# A nanobody against a Halomonas NO VEIN C-terminal domain-containing protein

The binder covers a patch of helix, strand and loop on the Protein NO VEIN C-terminal domain-containing protein from Halomonas. The surface mixes hydrophobic side chains with charged ones, many of them acidic.

Target sequence, possibly one domain of the protein: MKVVDTKTLAQRLAGGDSYIRTKNGEVQGLAVTVRDNPEAPEVIVVGDGPRIVSNAELLMACERAVPVYIKQAVNAWAFRGFFRATSFSRDPEVIEAYRRHRDAEKVAGILFLEEEYESTDLQAGGRWNIDPETRKAVEEAAIQCVIGYFEGQNPPYKIEDRQKDNCGYDLLVMREDEALRIEVKGTANAEPSFWLSRNEKAGSVHPMWRLAVVTNALSDEERELELFKTAEMEARFDLEPYLWRATVKADT

Starting binder, a 121-residue nanobody (VHH): QVQLVETGGGSVQAGDSLTLSCAASERLSNIHFMGWYRQVPGKEREPVAALLGRRGRTNYADSVEGRFTISRDNAKNTMYLRMSSLKPEDTAVYYCAAYPKNRDPDGSPYWGQGTQVTVSS

Predicted complex (target, then binder):
């Protein structure tokens, strides 16, 4: 697992020495040690200081999962995933179970957290802890692999990057009168697994839509690309709906 | 809400073994914390053993370490306390506790009704 130094951690979250990091009144993430929190990232013991208690309450009020880093050594922090706080127990029996060597009166409560995946970026292949920088690197490597493949054809394709267009695919690749709509899925793992959004799945009915799966995306020597038409994707993979999103109806 | 049912209590002699069971109404994968507690009349309830998370870490009171073993069976939604080398001092009502994921705002664990363990000299 890759580690980052303390300077990089402060750039990603916030400076300071708090294990619940905030900036402008918003929780940015957690920076914890196993010595103090052996059940991290799932359980965080919250001390009785007013500032850390306030930060725990901000975390409980947070509508989103936050990144968690665990100290491995001096100047070395490992990303463990995105976690949402689900309860902050002040119950004496819960505190007693988790306080270890701390005096009970010096513990305000116990935070419980659950790993949460983004609906479009759920972890594949049994790896649950990919830090944001590694995920970005995987995505970029996969895109470049697919670009290189299509530019390497004879005659080569012309490529338009559509990633920012919210159009249900990542690349438009064209030559002569042919145009393909390429959805790119990358993984650092050798075994392919990926998530499709509702829009991507709906877009897959277009006859020129293609899925490009890039495995071992970060390895120059082992990187592999496989292309699928929709029927080939459906034959190769089990596709199941996974998530429901609920939001409060807007006033209009 | 999690319902917890303890079984396996009873009367035994010093040096005997006894296994307590705690059946949960919820999948154990949906529970953060499960533990065994005991109470002697007139005293506060005290921790005995706990399963502390998905990694299966355990915690034991000093008075029972090496004699008691906590375990679980996920298929049966059941936690166990195997008590060996029992002593008269282990006589108490034993309670199962669980703190499920997505707990109500009060943050308190759910408790079973308790099972009596009596150890005679």
């Amino acid at each position: 697992m890759k580690v980052v130094d303390t300077k990089t951690l402060a750039q990603r979250l916030a400076g300071g020495d708090s294990y619940i990091r905030t900036k402008n009144g918003e929780v940015q993430g957690l920076a914890v040690t196993v010595r103090d929190n052996p059940e991290a990232p799932e359980v965080i013991v919250v001390g009785d200081g007013p500032r850390i208690v306030s930060n725990a309450e901000l975390l409980m009020a947070c509508e989103r999962a936050v990144p968690v880093y665990i100290k491995q050594a001096v100047n070395a922090w490992a990303f463990r995933g995105f976690f949402r706080a689900t309860s902050f127990s002040r119950d004496p029996e819960v505190i007693e179970a988790y306080r270890r060597h701390r005096d009970a009166e010096k513990v305000a409560g116990i935070l419980f957290l659950e790993e949460e995946y983004e609906s479009t970026d759920l972890q594949a292949g049994g790896r649950w802890n990919i830090d944001p920088e590694t995920r970005k690197a995987v995505e970029e490597a996969a895109i470049q692999c697919v670009i290189g493949y299509f530019e390497g054809q004879n005659p080569p394709y012309k490529i338009e990057d559509r990633q920012k267009d919210n159009c249900g695919y990542d690349l438009l690749v064209m030559r002569e009168d042919e145009a393909l709509r390429i959805e790119v899925k990358g993984t650092a793992n050798a075994e392919p697994s990926f998530w499709l959004s509702r829009n991507e799945k709906a877009g897959s009915v277009h006859p020129m839509w293609r899925l490009a799966v890039v495995t071992n995306a970060l390895s120059d020597e082992e990187r592999e690309l496989e292309l699928f038409k929709t029927a080939e994707m459906e034959a190769r993979f089990d596709l199941e709906p996974y998530l429901w999103r609920a939001t409060v109806k807007a006033d209009t | 809400q999690v319902q917890l049912v303890e079984t396996g209590g009873g009367s035994v002699q010093a040096g005997d073994s006894l296994t307590l069971s705690c059946a949960a109404s919820e999948r154990l994968s949906n529970i953060h914390f499960m533990g065994w507690y005991r109470q002697v009349p007139g005293k506060e309830r005290e921790p005995v053993a706990a399963l502390l998370g998905r990694r299966g870490r355990t915690n034991y009171a000093d008075s029972v370490e090496g004699r008691f073993t906590i375990s679980r069976d996920n298929a049966k939604n059941t936690m166990y306390l195997r008590m060996s080398s029992l002593k008269p001092e282990d006589t108490a009502v034993y309670y199962c506790a669980a703190y499920p994921k997505n707990r109500d705002p009060d943050g308190s664990p759910y408790w079973g009704q308790g099972t009596q363990v009596t150890v005679s000299s």

Residues are numbered sequentially along each chain, not by an antibody scheme. On the target, a helix presents E93, V94, A97 and Y98, neighbouring strands carry S87, S89, F112 and E114, and a loop runs from P38 to E42.

All structures, and all verdicts on binding, come from computation rather than measurement. Each variant is built on the best design so far, the incumbent, and compared with it. Changes always refer to binder residues.

## 1. Y99→S

Y99, in CDR3, hydrogen-bonds to target S87 and lies against S87, S89, V94 and F112. With serine here, predicted affinity falls sharply. The variant cannot be placed reliably on the target. Serine keeps a hydroxyl but probably lacks the reach and bulk to cover this partly hydrophobic surface.

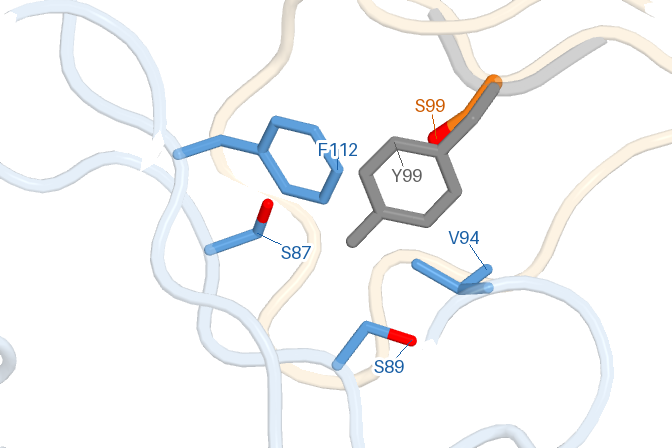
Y99→S overlaid at target S87, S89, V94 and F112, with the old side chain gray, the new one orange and target residues blue. Only one of the repeated predictions is pictured each time, with dashes for its possible hydrogen bonds; some don't hold up in repeat predictions, and the text doesn't count them.

## 2. F33→Y, G53→F, Y99→R

F33 in CDR1 rests on target A97 and Y98, G53 in CDR2 grazes E39, and Y99 spans S87, S89, V94 and F112. The variant is far inferior by the score, and its binding mode is uncertain. Putting a charge beside V94 and F112 may be costly, but the changes cannot be separated.

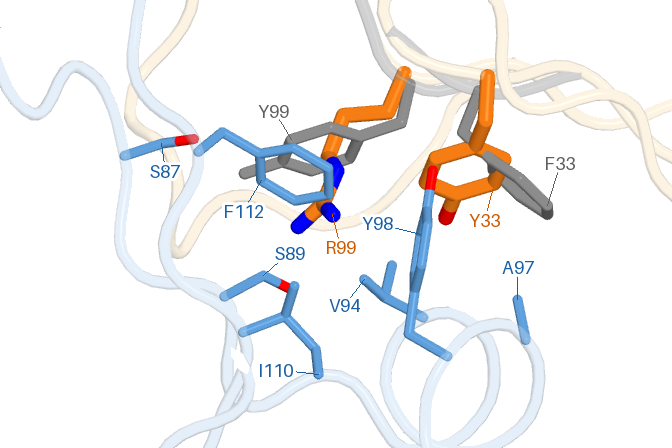
Y99→R and F33→Y overlaid near target S87, V94, A97, Y98 and F112.

## 3. L52→F, N102→Q, S108→N

L52 in CDR2 contacts target E39 and Y98, and its backbone hydrogen-bonds to Y98. In CDR3, N102 brushes target T86 and E114, while S108 hydrogen-bonds to D91. The combination comes out far behind in the prediction. No dependable complex emerges. Every new side chain is larger, so crowding is possible, though its source is unclear.

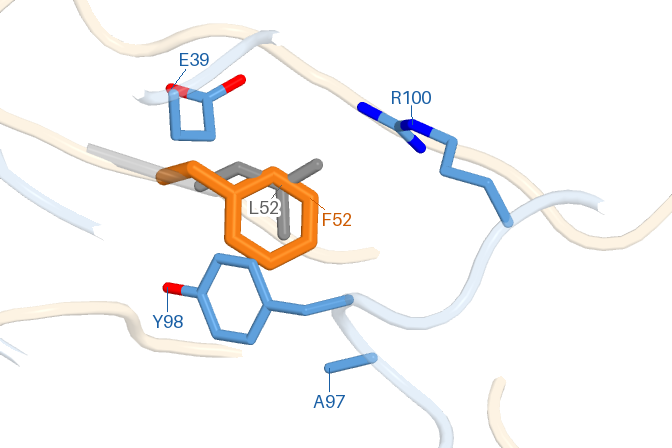
L52→F overlaid near target E39, A97, Y98 and R100.

## 4. F33→I

The F33 ring sits against A97 and Y98 on the target helix. Isoleucine is expected to hurt badly, and the model finds no convincing placement. Hydrophobicity alone seems insufficient: a shorter, β-branched side chain probably cannot reproduce the ring's flat contact.

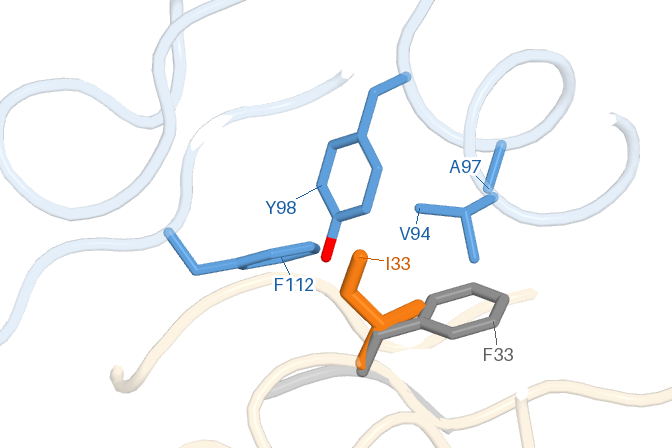
F33→I overlaid near target V94, A97, Y98 and F112.

## 5. L52→F

This time the change at L52, which touches target E39 and Y98, is made alone. It is predicted to be harmful, though less so than variant 3. The docking is again uncertain. A rigid ring may fit poorly where leucine lies between the target's loop and helix.

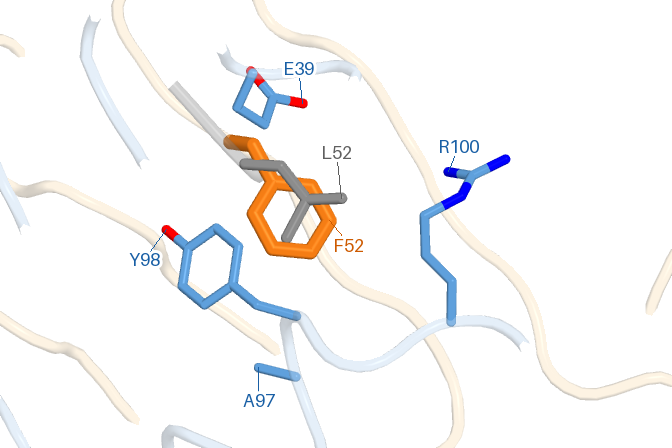
L52→F with target E39, A97, Y98 and R100.

## 6. N102→S, S108→K, P109→L

In CDR3, N102 lightly touches target T86 and E114, S108 hydrogen-bonds to D91, and P109 lies against D91 and V94. Predicted affinity rises greatly, and this variant becomes the incumbent.

The binder settles into a different position. The S102 backbone bonds to target S87, L109 contacts E93 and makes a backbone hydrogen bond to D91, and K108 only skims D91. Binder H32 gains a hydrogen bond to S87 and binder K101 a salt bridge to E114, while R103 approaches the like-charged target R84. Binder Y37 loses its bond to the E93 backbone, and Y99 lets go of S87.

Replacing proline frees a backbone NH, which could explain the new bond to D91, but no single change can take the credit.

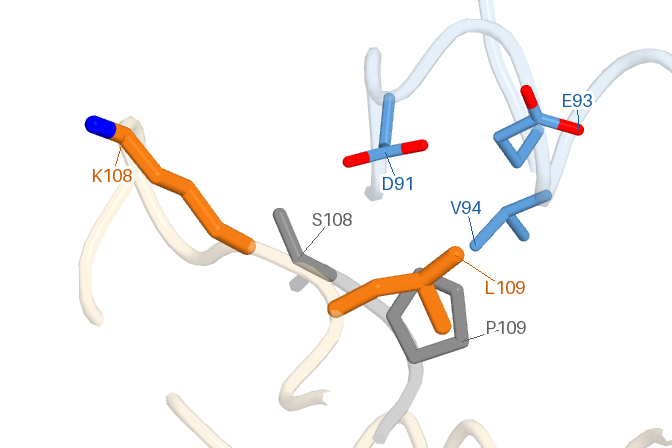
P109→L and S108→K with target D91, E93 and V94.

## 7. R103→K

R103 in CDR3 hydrogen-bonds to the backbone of target M60 and A85, close to R84. Lysine is predicted to be harmless but no better, so arginine stays. K103 makes only glancing contact with target M60 and T86. The lost bonds may be worth little, or relief of repulsion from R84 may offset them.

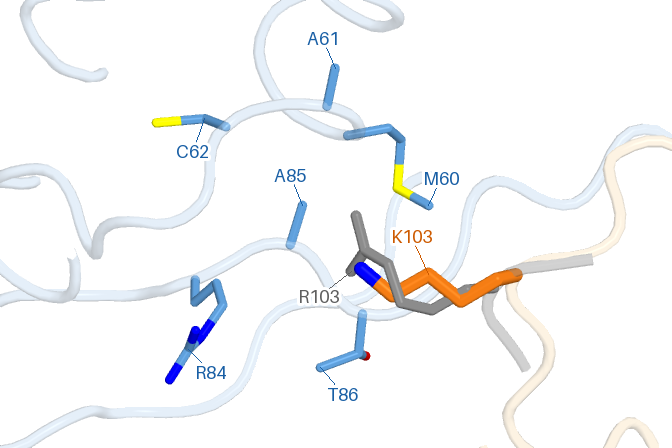
R103→K with target M60, R84, A85 and T86.

## 8. R55→M, R103→N, L109→N

R55 in CDR2 forms a salt bridge with target E42 and bonds to the A40 backbone. R103 bonds to the target backbone at M60 and A85, and L109 engages D91 and E93. The variant is much inferior by the score and has no trustworthy pose. Methionine cannot keep the salt bridge, and asparagine offers less nonpolar surface than leucine; either might contribute.

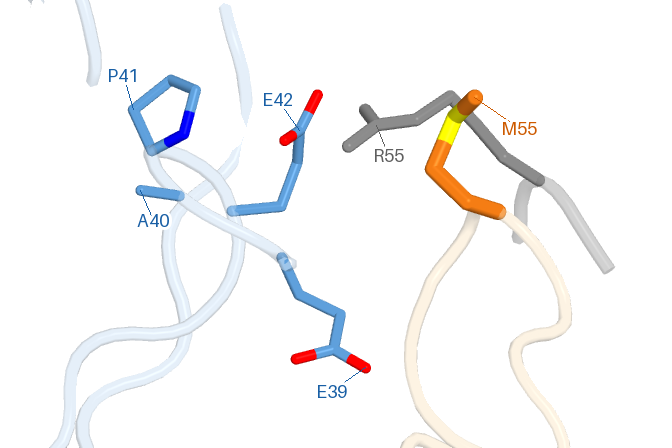
R55→M with target E39, A40, P41 and E42.

## 9. N59→P, S102→D, L109→R

N59 in CDR2 brushes target A97. S102 and L109 make backbone bonds to target S87 and D91, and L109 also touches E93. Predicted affinity falls steeply, with no reliable complex to inspect. Proline may distort the binder's backbone, and aspartate adds negative charge near an acidic surface, but neither effect is isolated.

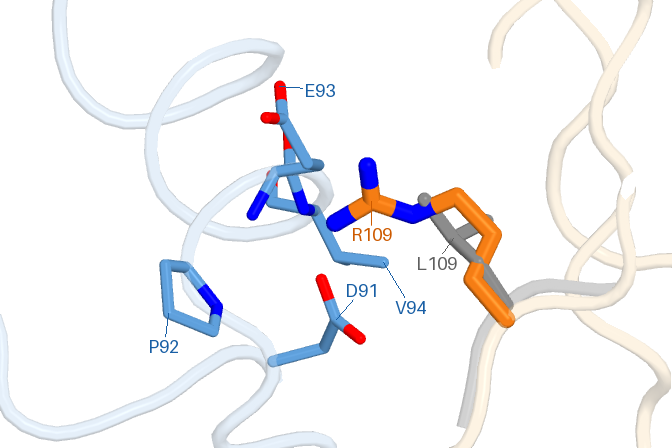
L109→R overlaid near target D91, P92, E93 and V94.

## 10. K108→A

K108 has only marginal contact with target D91. Alanine comes out behind in the prediction. A108 makes no lasting contact, the S102 and H32 bonds to target S87 disappear, and so does the L109 bond to D91. Binder N59 gains a bond to the target A97 backbone and Y99 touches S87 again, evidently without compensating. Position 108 may act indirectly, by shaping CDR3.

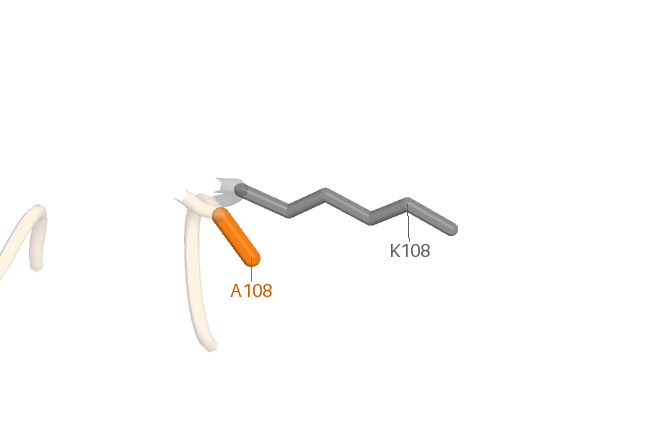
K108→A in overlay, with no target residue near enough to draw.

## 11. F33→L, L52→Y, R103→I

F33 and L52 both lean on target Y98, with F33 also touching A97 and L52 touching E39. R103 bonds to the backbone of target M60 and A85. Together the changes are predicted to be very harmful, and the pose is left unresolved. Disturbing both partners of Y98 is a plausible cause, though the third change confounds it.

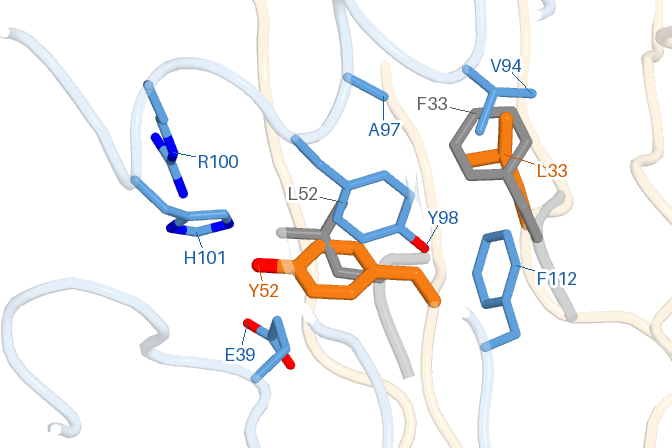
L52→Y and F33→L overlaid near target E39, V94, A97, Y98 and F112.

## 12. F33→L, G53→Y, P100→S

F33 covers target A97 and Y98, G53 grazes E39, and P100 in CDR3 just reaches S87. The variant comes out a long way behind in the prediction.

The binder moves, and L33 meets target V94 and A97 but not Y98. Neither Y53 nor S100 holds a contact. Binder H32 trades its bonds to target T86 and S87 for a backbone bond to Y98, and L52 loses its own bond to Y98. The result fits a need for a ring at position 33 without proving it.

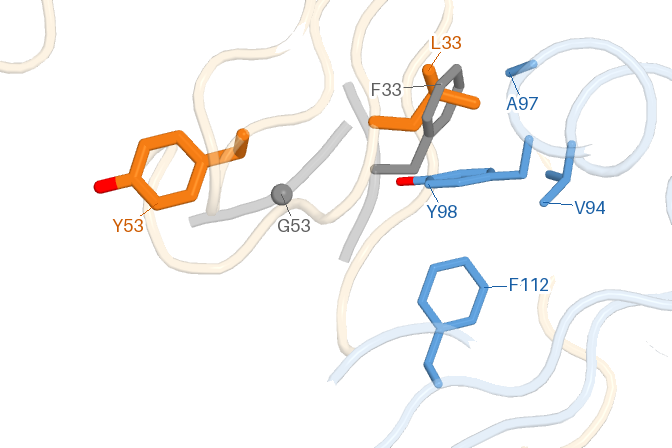
F33→L and G53→Y with target V94, A97, Y98 and F112.

## 13. G107→S

In the incumbent, G107 in CDR3 has no persistent contact with the target. Serine is expected to help, and this variant takes over as incumbent.

S107 itself only brushes target D91. Nearby, binder P105 now rests against target R90 with a backbone-to-backbone hydrogen bond, and binder D106 forms a salt bridge to R90. The close approach of binder R103 to target R84 is gone. Serine is less flexible than glycine and may favor a loop shape that meets R90.

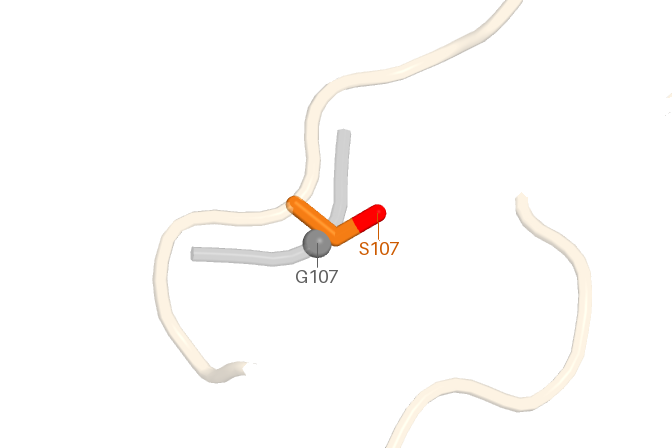
G107→S, with no target residue near enough to draw.

## 14. L52→Y

L52 now contacts target E39, A97 and Y98, keeping its backbone bond to Y98. With tyrosine, predicted affinity falls a great deal. Y52 retains only E39, binder R57 leaves target P38, and the D106 salt bridge to target R90 breaks. As with phenylalanine, the ring seems too bulky to settle against the helix.

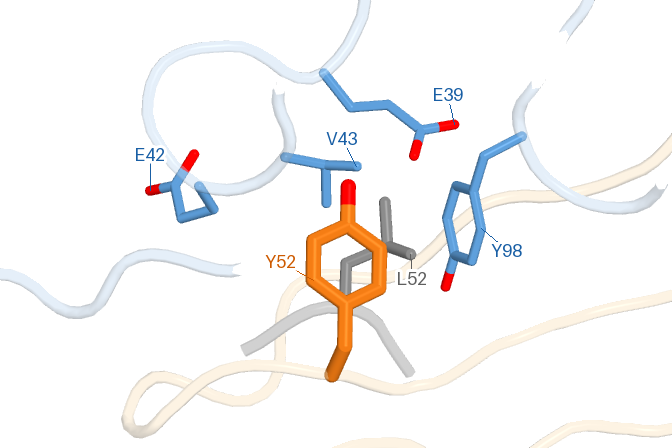
L52→Y in overlay with target E39, E42, V43 and Y98.

## 15. K108→I

K108 sits at the edge of the interface, skimming target D91. Isoleucine is level with it by the score, so lysine is kept. I108 touches D91 just as lightly. Distant contacts appear, from binder R27, S29 and R54 to target E226, E224 and N216 respectively, without net benefit. Given the alanine result, size may matter more here than charge.

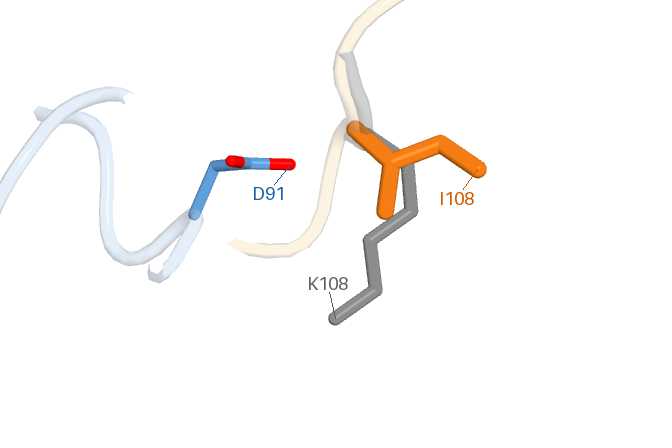
K108→I in overlay with target D91.

## 16. L52→D

L52 lies among target E39, A97 and Y98. Aspartate is expected to hurt severely. D52 touches and hydrogen-bonds to Y98 but gives up E39 and A97. Binder R57 swaps its packing against target P38 for a bond to that residue's backbone, and D106 parts from target R90. A carboxylate is probably unwelcome in a partly nonpolar site beside acidic E39.

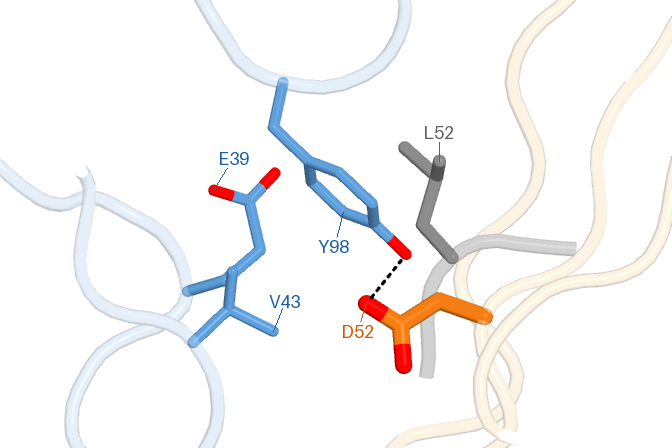
L52→D in overlay with target E39, V43 and Y98.

## 17. S102→Y

S102 hydrogen-bonds through its backbone to target S87. Tyrosine is far inferior by the score. Y102 finds no stable partner, and the binder loses the H32 bond to target S87, the R103 packing against M60 and the P105 bond to R90, although W111 gains contact with E93. The large ring likely keeps CDR3 from lying close to the target strand.

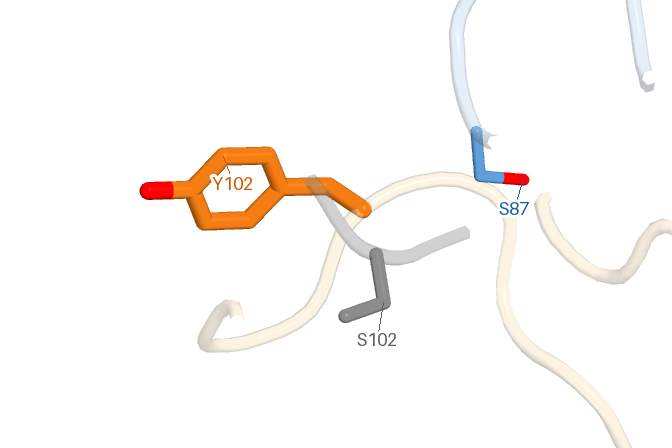
S102→Y with target S87.

## The resulting design

The best design is variant 13, carrying N102→S, G107→S, S108→K and P109→L, all in CDR3. It comes out far ahead of the start in the prediction, with a confidently modelled interface.

Final sequence: QVQLVETGGGSVQAGDSLTLSCAASERLSNIHFMGWYRQVPGKEREPVAALLGRRGRTNYADSVEGRFTISRDNAKNTMYLRMSSLKPEDTAVYYCAAYPKSRDPDSKLYWGQGTQVTVSS

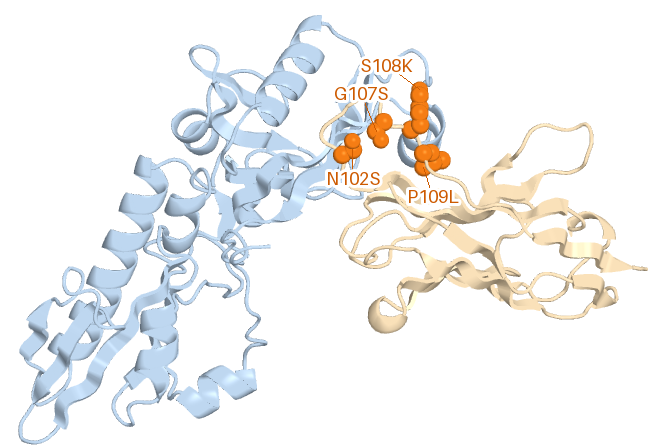
The whole final complex, target pale blue and binder pale orange, with side chains that differ from the start as orange spheres.

## What the target wants

The predictions favor a closely fitted hydrophobic core: binder F33 on target A97 and Y98, L52 among E39, A97 and Y98, and Y99 over S89, V94 and F112. Positions 33 and 99 appear to need their aromatic rings, while position 52 prefers leucine to a ring or an acid.

They also favor a CDR3 whose backbone can bond to the target, from S102 to S87, P105 to R90 and L109 to D91. That suggests a small residue at 102, serine over glycine at 107, and something larger than alanine at 108. Leucine at 109 adds contact with target E93 and V94, though it is never tested alone.

Around the rim, binder R55, R57, K101 and D106 pair with target E42, E39, E114 and R90 respectively, and binder H32 bonds to T86 and S87. The individual worth of these contacts is untested, and position 103 accepts arginine or lysine. The predictions argue chiefly against shrinking F33 or Y99, placing bulk or negative charge at 52, and crowding 102.